# Editing an antibody Fv against a bacterial DUF2190 family protein

Target sequence: MASGPAKFVQEGGSIDYTPGADVLVGAVVVQADLIGITQAPIKAGQLGSIAVTGVFDFNKAVGAGSAIPAGTLTYWDAAAQNATKNAAAGANKLIGKAVKATVDADTIVRVRLQQ

Starting Fv sequence: VH: EVQLVQSGAEVKKPGASVKVSCKASGYTETSNEIYWVRQAPGQGLEWIGEIDTDDGTTNFNEKFKSRATLTVDTSTSTAYLELSSLRSEDTAVYYCARYHNNYYWGQGTLVTVSS VL: DIQMTQSPSSLSASVGDRVTITCKASQNVAKAAAWFQQKPGKAPKGLIRSADILLSGVPSRFSGSGSGTDFTLTISSLQPEDFATYYCQQTRKNTQTFGQGTKVEIK

In silico complex, binder last:
């Protein structure tokens, strides 16, 4: 019996990542339809990893209309470096769902990665 | 599968108002925004505004802000655009749209404003 | 308000040609740009989001590039079904602006 076209590599909670510039811990990395979070600093050109599953606290947009209810699809605004419930007509990359409700004044939102 | 079904064509006289409906079905996950866009005959696309279906927050193109009203009836999953003080220049096809991993557009509603 | 200026406004091309359409924003919109295709009598269809991300179901001959103010849609080898009008869009700062459109016609 021949094996199928797929082989197991790893559990996949984190994946390999080699940045083109130095990145800090807690950097939000967007690779097309994939989002990952660095959990340690990584020097440019060095092999590191990004977490692609899990629950993370993200900086959140503040102000009127910015509250994110629990269970709400939450997006990353890379230009502002904030999480928001506004998809900006597809310009903002989906992070996942907020696990806890926030109010307009909250500066942090807790999101479970969902990809 | 996300589907947006709009109300039928309308013929209005200058000075009247029109209310276009957009009923959403078949989706459980999408961003909260509903976008409204119009297209006059032979012309390009023009953004009117957007409404957040969760909290009713709106953003408008300044051109329409004084005449356009966006509402949502969550019990029927229907969004509404009302445009008042109609002029012949408001003759256009009116679209609603949403985003979740791709763009979903209603079929369009022709509004004709003539004497 | 942010303006999006598309060029050219129309072009004629043959099947197999490489087609390039550009869009310039009046201020920095980062990568908050999208591209749409529209055929007569139909609603627009999304092609590209976030300046360079190809949407599902869109043929790989379509690509986008750019950031900031200058954005490009490229069709690497034009097909008969690609004769349509193309629009760029910016979505920065909770507003949207479409370019005026580029009509791609058969030569």

The site centres on the target's Lys85 to Ala91 loop, which is rich in alanine and leaves much of its backbone accessible. Nearby are strand residues Thr72, Leu73, Tyr75 and Asp77, and loop residues Asp33, Ala64, Gly65 and Pro69.

Binder residues carry HC (heavy chain) or LC (light chain), unprefixed residues are the target's, and numbering is sequential along each chain. Every structure is computed, and every effect reflects how a prediction rates the interface, with nothing measured. Each variant is built on and compared with the incumbent, the best design so far.

## 1. HC H100G

HC His100, in CDR-H3, only grazes Leu73 and Tyr75. With glycine there, the variant ranks far worse and has no dependable predicted placement on the target. Such light contacts hardly explain the loss. Glycine may leave a gap or make the loop too flexible.

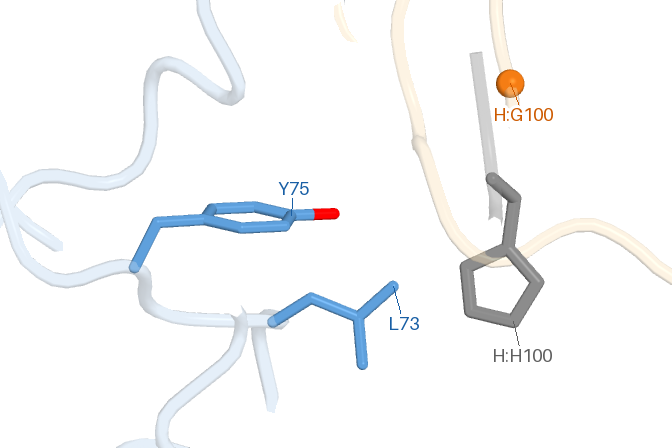
HC H100G near Leu73 and Tyr75, with the old side chain gray, the new one orange and target residues blue. In every panel, a dashed line is a polar contact in that particular model; a bond that most other predictions lack is treated as absent in the text.

## 2. HC N32Y

HC Asn32, in CDR-H1, brushes Thr72 and Lys85. Tyrosine ranks far worse, leaving the binding arrangement uncertain. A position can make little contact and still have little room, so the ring may simply be too large.

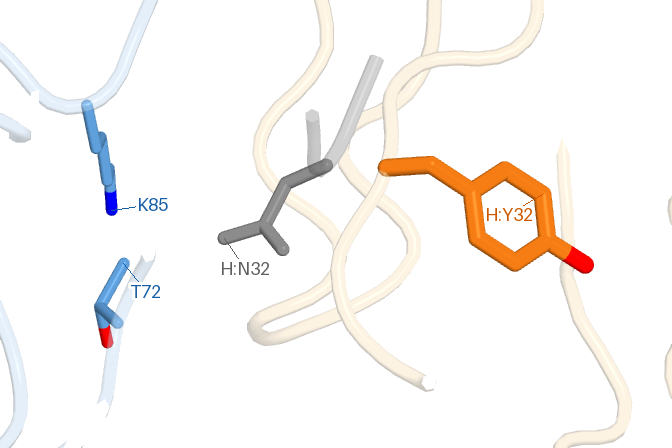
HC N32Y with Thr72 and Lys85.

## 3. HC E33Q

HC Glu33, in CDR-H1, rests against Asn86 and hydrogen bonds to the Ala87 backbone. The ranking holds about level, and the incumbent stays. Glutamine keeps these contacts and adds a hydrogen bond to the Lys85 backbone, suggesting that polar reach matters more here than charge.

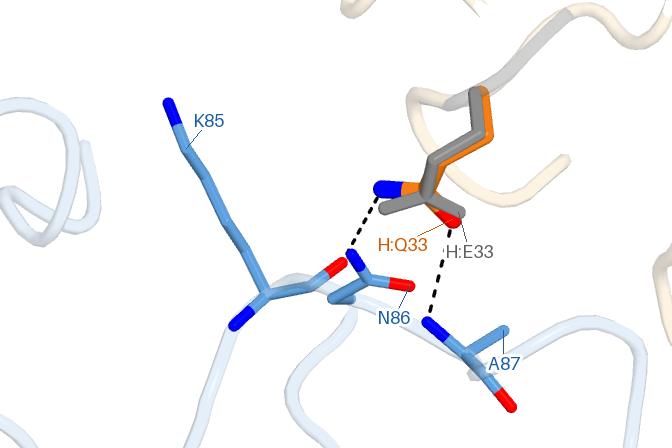
HC E33Q with Lys85, Asn86 and Ala87.

## 4. HC S31E and HC D55A

HC Ser31, in CDR-H1, lies against Tyr75, while HC Asp55, in CDR-H2, forms a salt bridge with Lys85. Together the edits rank far worse, and no reliable complex emerges. Alanine cannot keep the salt bridge, and glutamate brings bulk and charge to a fairly hydrophobic patch. Either could be responsible.

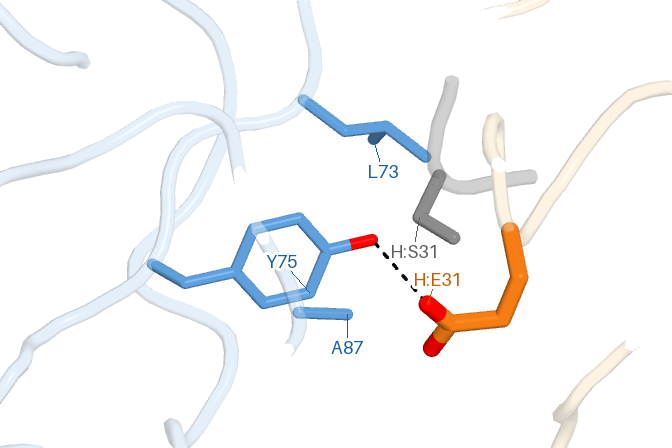
HC S31E with Leu73, Tyr75 and Ala87.

## 5. HC N32Y and HC Y35V

The tyrosine edit near Thr72 and Lys85 returns, alongside a change to HC Tyr35, which contacts Ala89 and hydrogen bonds to its backbone. This pair ranks far worse, with the Fv's position unresolved. Valine cannot make that bond, but HC N32Y already does comparable damage alone, so the cost of HC Y35V is unknown.

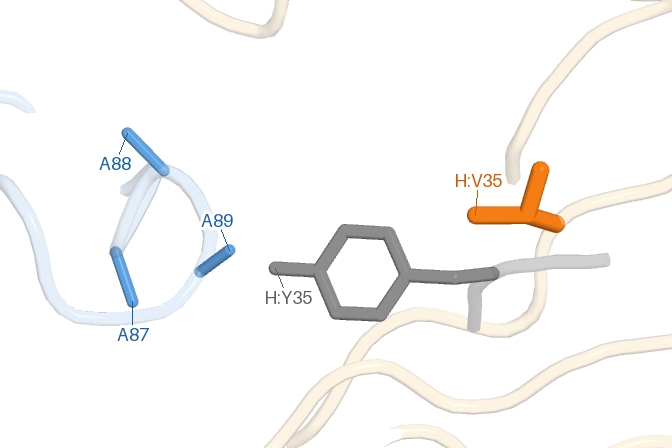
HC Y35V with Ala87, Ala88 and Ala89.

## 6. LC A30F and LC S50W

LC Ala30, in CDR-L1, just reaches Ala79. LC Ser50, in CDR-L2, hydrogen bonds to the backbone of Gly90 and Ala91. The variant ranks about the same and is not kept.

LC Phe30 covers Ala79, and LC Trp50 meets Val30, Ala91 and Lys93. However, the serine's bonds disappear, and LC Arg49 loses Gly90 and sits near the like-charged Lys93. The added packing plausibly just offsets these costs.

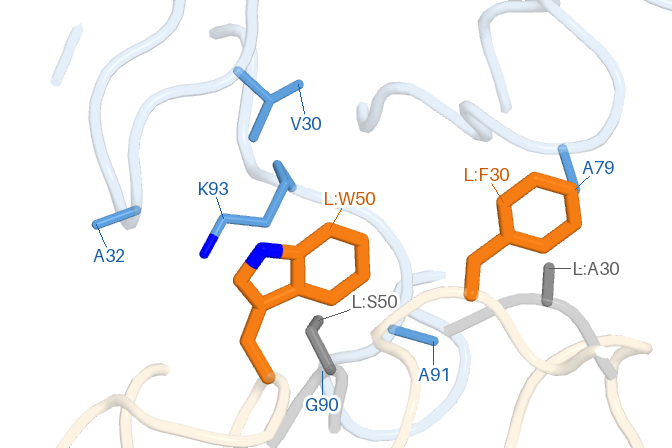
LC S50W and LC A30F with Val30, Ala79, Gly90, Ala91 and Lys93.

## 7. HC D52F

HC Asp52 forms a salt bridge with Lys85, as do its CDR-H2 neighbours HC Asp54 and HC Asp55. Phenylalanine ranks better and gives a new incumbent.

The ring lies against Lys85 and Asn86, and HC Asn32 gains hydrogen bonds to the backbone of Leu73 and Lys85. Some contacts go, including the bond from HC Glu50 to Asn86. With other acids nearby, this aspartate is probably dispensable, and covering the lysine's hydrocarbon stem may be worth more.

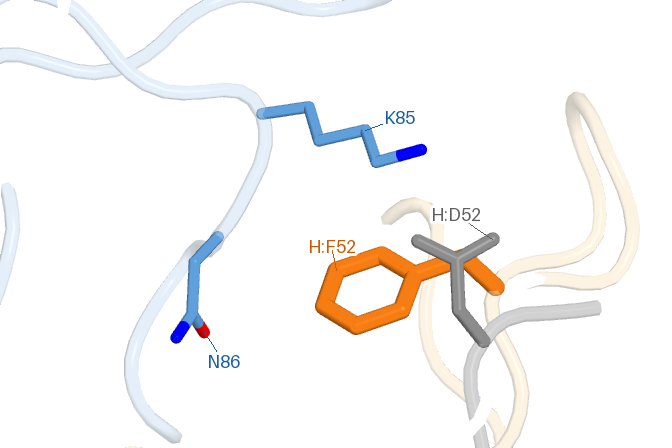
HC D52F with Lys85 and Asn86.

## 8. HC F52N and HC Y99L

HC Phe52 covers Lys85 and Asn86, and HC Tyr99, in CDR-H3, lies across Ala89 and Gly90. Replacing both ranks far worse, and the model cannot settle on a complex. Losing flat aromatic surfaces along the central loop is a plausible cause, though the edits cannot be separated.

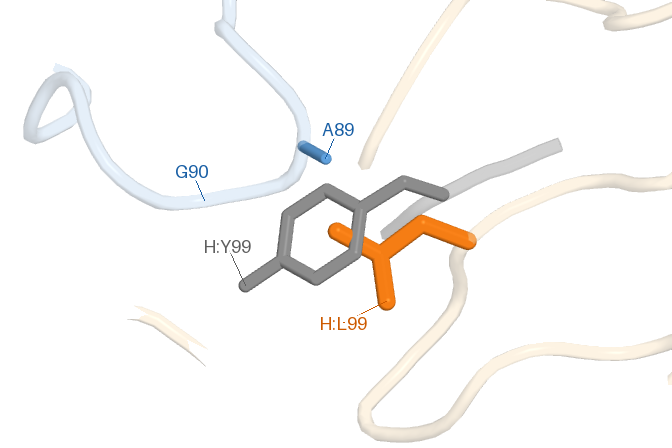
HC Y99L with Ala89 and Gly90.

## 9. HC T57W and HC N101Y

HC Thr57, in CDR-H2, touches Gly65 and hydrogen bonds to Lys85. HC Asn101, in CDR-H3, has no consistent partner. The variant ranks better, so both edits carry forward.

HC Trp57 spreads over Ala64 and Gly65, while HC Tyr101 only skims Asp33 and Leu94. HC Asp54 trades its Lys85 salt bridge and some packing for a hydrogen bond to Thr72. Small target residues can let a broad ring approach closely, which makes tryptophan the likelier contributor, but neither edit is tested alone.

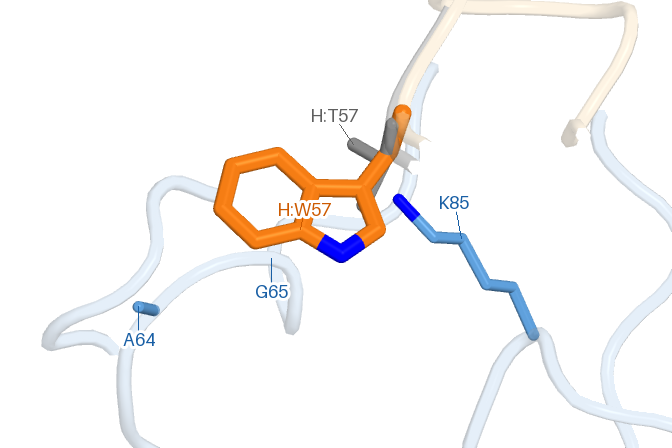
HC T57W with Ala64, Gly65 and Lys85.

## 10. HC Y99I and LC T91L

HC Tyr99 contacts Ala89 and Gly90. LC Thr91, in CDR-L3, sits against Ala88 and Ala89 and hydrogen bonds to the Ala88 backbone. The result ranks far worse, without a trustworthy docked structure. Isoleucine lacks the flat face and leucine lacks the hydroxyl, so either could loosen the predicted grip on the loop tip.

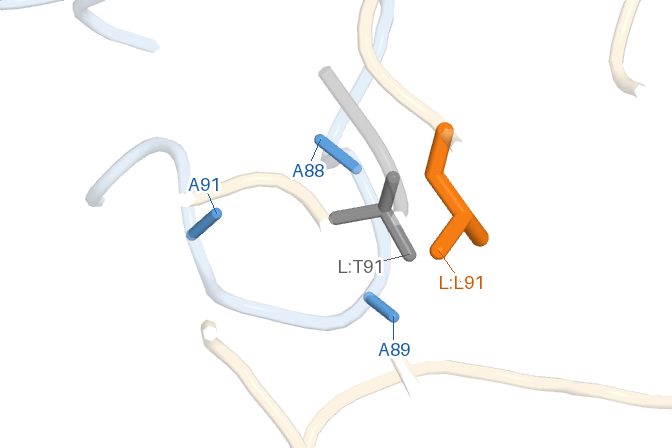
LC T91L with Ala88, Ala89 and Ala91.

## 11. HC E29F and HC W57I

HC Glu29, in CDR-H1, touches Leu73 and forms a salt bridge with Lys97, while HC Trp57 covers Ala64 and Gly65. This combination ranks far worse.

HC Phe29 finds no lasting partner, HC Ile57 reaches only Gly65, and HC Glu33 loses its packing against Asn86 and Ala87. HC Asp54 regains its Lys85 salt bridge, evidently without compensating. Both edits shed contacts, so the blame cannot be assigned.

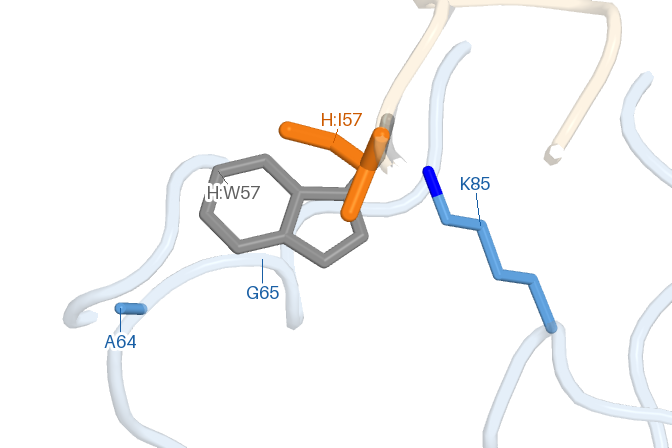
HC W57I with Ala64, Gly65 and Lys85.

## 12. HC F52L

HC Phe52 spans Lys85 and Asn86. Leucine ranks worse. It keeps Lys85 but loses Asn86, and LC Arg49 lets go of Gly90, although HC Glu50 recovers its bond to Asn86. Hydrophobicity alone seems insufficient, and the ring's breadth probably matters.

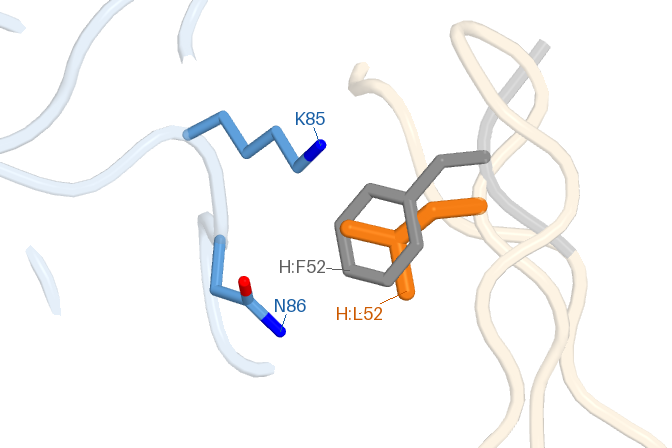
HC F52L with Lys85 and Asn86.

## 13. HC E33Q and HC D54R

HC Glu33 contacts Asn86 and Ala87, including the Ala87 backbone, and HC Asp54 hydrogen bonds to Thr72. The pair ranks better and becomes the incumbent.

HC Gln33 keeps the backbone bond and adds one to Asn86. HC Arg54 lies along Pro69 and Thr72 and hydrogen bonds to the Gly71 backbone, a good use of its long stem and donor-rich tip. HC E33Q made little difference in variant 3, which points toward the arginine, but that test used a different background.

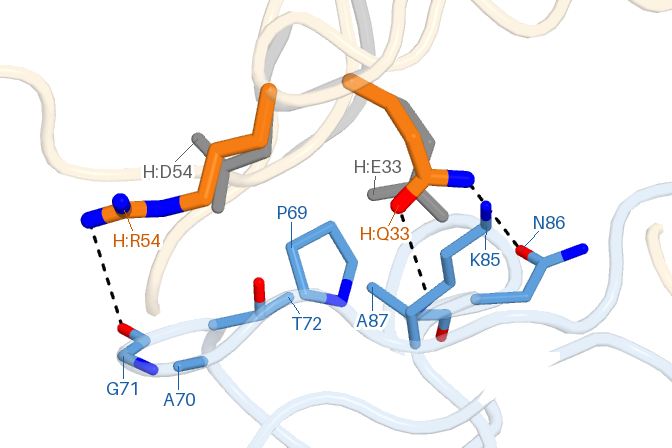
HC E33Q and HC D54R with Pro69, Gly71, Thr72, Asn86 and Ala87.

## 14. LC A32H

LC Ala32, in CDR-L1, makes only slight contact with Ala91. Histidine ranks far worse, and the predicted placement becomes unreliable. The ring may crowd the target loop or neighbouring binder side chains.

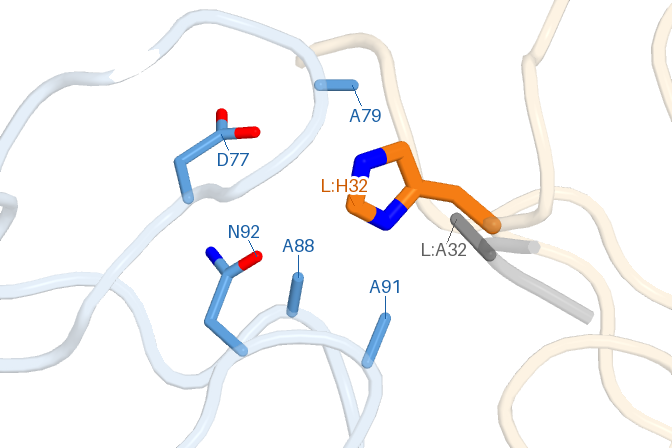
LC A32H with Asp77, Ala79, Ala88, Ala91 and Asn92.

## 15. HC Y101D and LC A30W

HC Tyr101 grazes Leu94, and LC Ala30 grazes Ala79. The ranking is essentially unchanged, so the incumbent stands. HC Asp101 makes no persistent contact, while LC Trp30 rests on Ala79. Both positions look tolerant, although opposing effects could be cancelling.

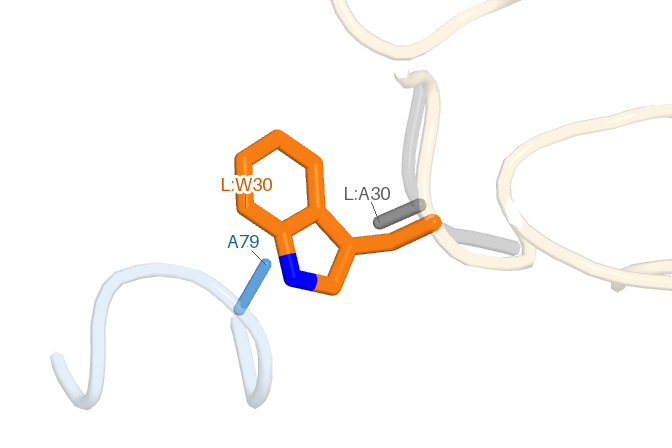
LC A30W with Ala79.

## 16. HC S31D and LC A32H

In the incumbent, HC Ser31 lightly touches Leu73, and LC Ala32 lightly touches Ala91. These edits rank far worse.

HC Asp31 has no regular partner. LC His32 presses against Ala91, and LC Arg92 loses its salt bridge with Asp77, which fits the crowding explanation. Since histidine alone is very costly, little can be concluded about the aspartate.

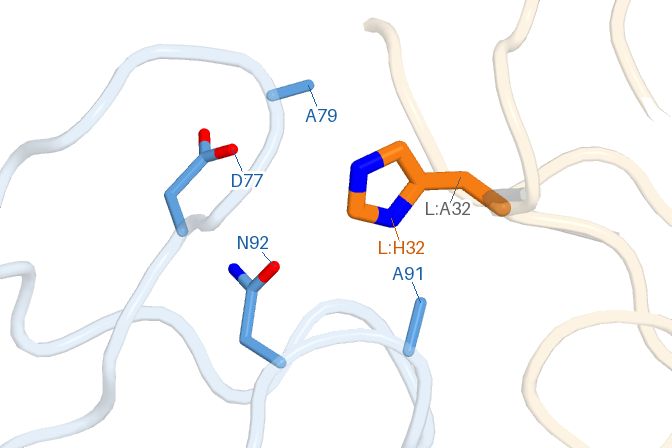
LC A32H with Asp77, Ala79, Ala91 and Asn92.

## 17. LC Q96H

LC Gln96, in CDR-L3, sits at the edge of contact with Ala89. Histidine ranks neither better nor worse and is not kept. It makes the same marginal contact, so the interface probably notices little difference.

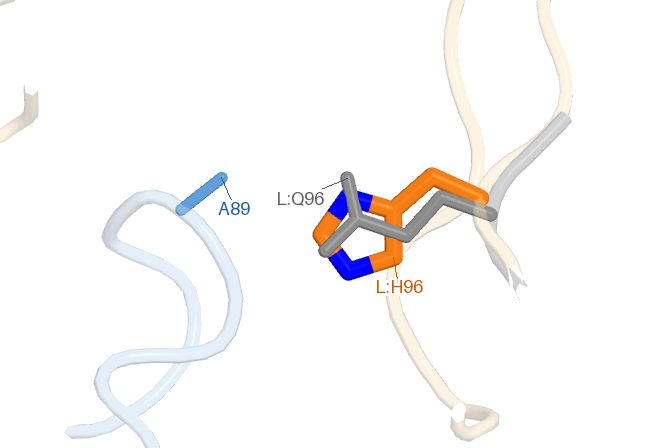
LC Q96H with Ala89.

## The final design and what the target wants

The best design is variant 13, carrying HC E33Q, HC D52F, HC D54R, HC T57W and HC N101Y. It ranks far better than the start and has a confidently predicted interface, though real binding is untested.

Final Fv sequence: VH: EVQLVQSGAEVKKPGASVKVSCKASGYTETSNQIYWVRQAPGQGLEWIGEIFTRDGWTNFNEKFKSRATLTVDTSTSTAYLELSSLRSEDTAVYYCARYHYNYYWGQGTLVTVSS VL: DIQMTQSPSSLSASVGDRVTITCKASQNVAKAAAWFQQKPGKAPKGLIRSADILLSGVPSRFSGSGSGTDFTLTISSLQPEDFATYYCQQTRKNTQTFGQGTKVEIK

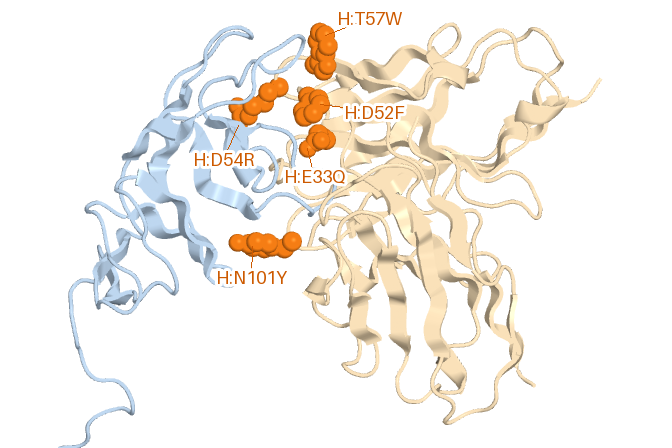
The whole final complex, with the target pale blue, the binder pale orange and side chains that differ from the start as orange spheres.

The predictions favor holding the Lys85 to Gly90 stretch with aromatic faces and backbone hydrogen bonds. HC Tyr35 and HC Tyr103 bond to Ala89, HC Tyr99 covers Ala89 and Gly90, and the small hydroxyl side chain of LC Thr91 bonds to Ala88. HC Asn32 and HC Gln33 add amides for the backbone of Leu73, Lys85 and Ala87. These roles rest largely on modelled contacts, since few are isolated by single edits.

The clearest preference is for phenylalanine at HC 52, over aspartate or leucine. With support from paired edits only, the predictions also favor a broad ring at HC 57 and a long hydrogen bond donor at HC 54. Salt bridges remain from HC Asp55 to Lys85, LC Arg49 to Asp33 and LC Arg92 to Asp77.

The edits to avoid are bulky rings at HC 32 or LC 32 and glycine at HC 100, even though the original residues there make little contact at first. Every variant that changes HC 31, HC 35, HC 55, HC 99 or LC 91 also ranks far worse, but always with a second edit, so those warnings are provisional. Extra aromatic surface at LC 30 or LC 50 brings no net predicted gain in the combinations tried.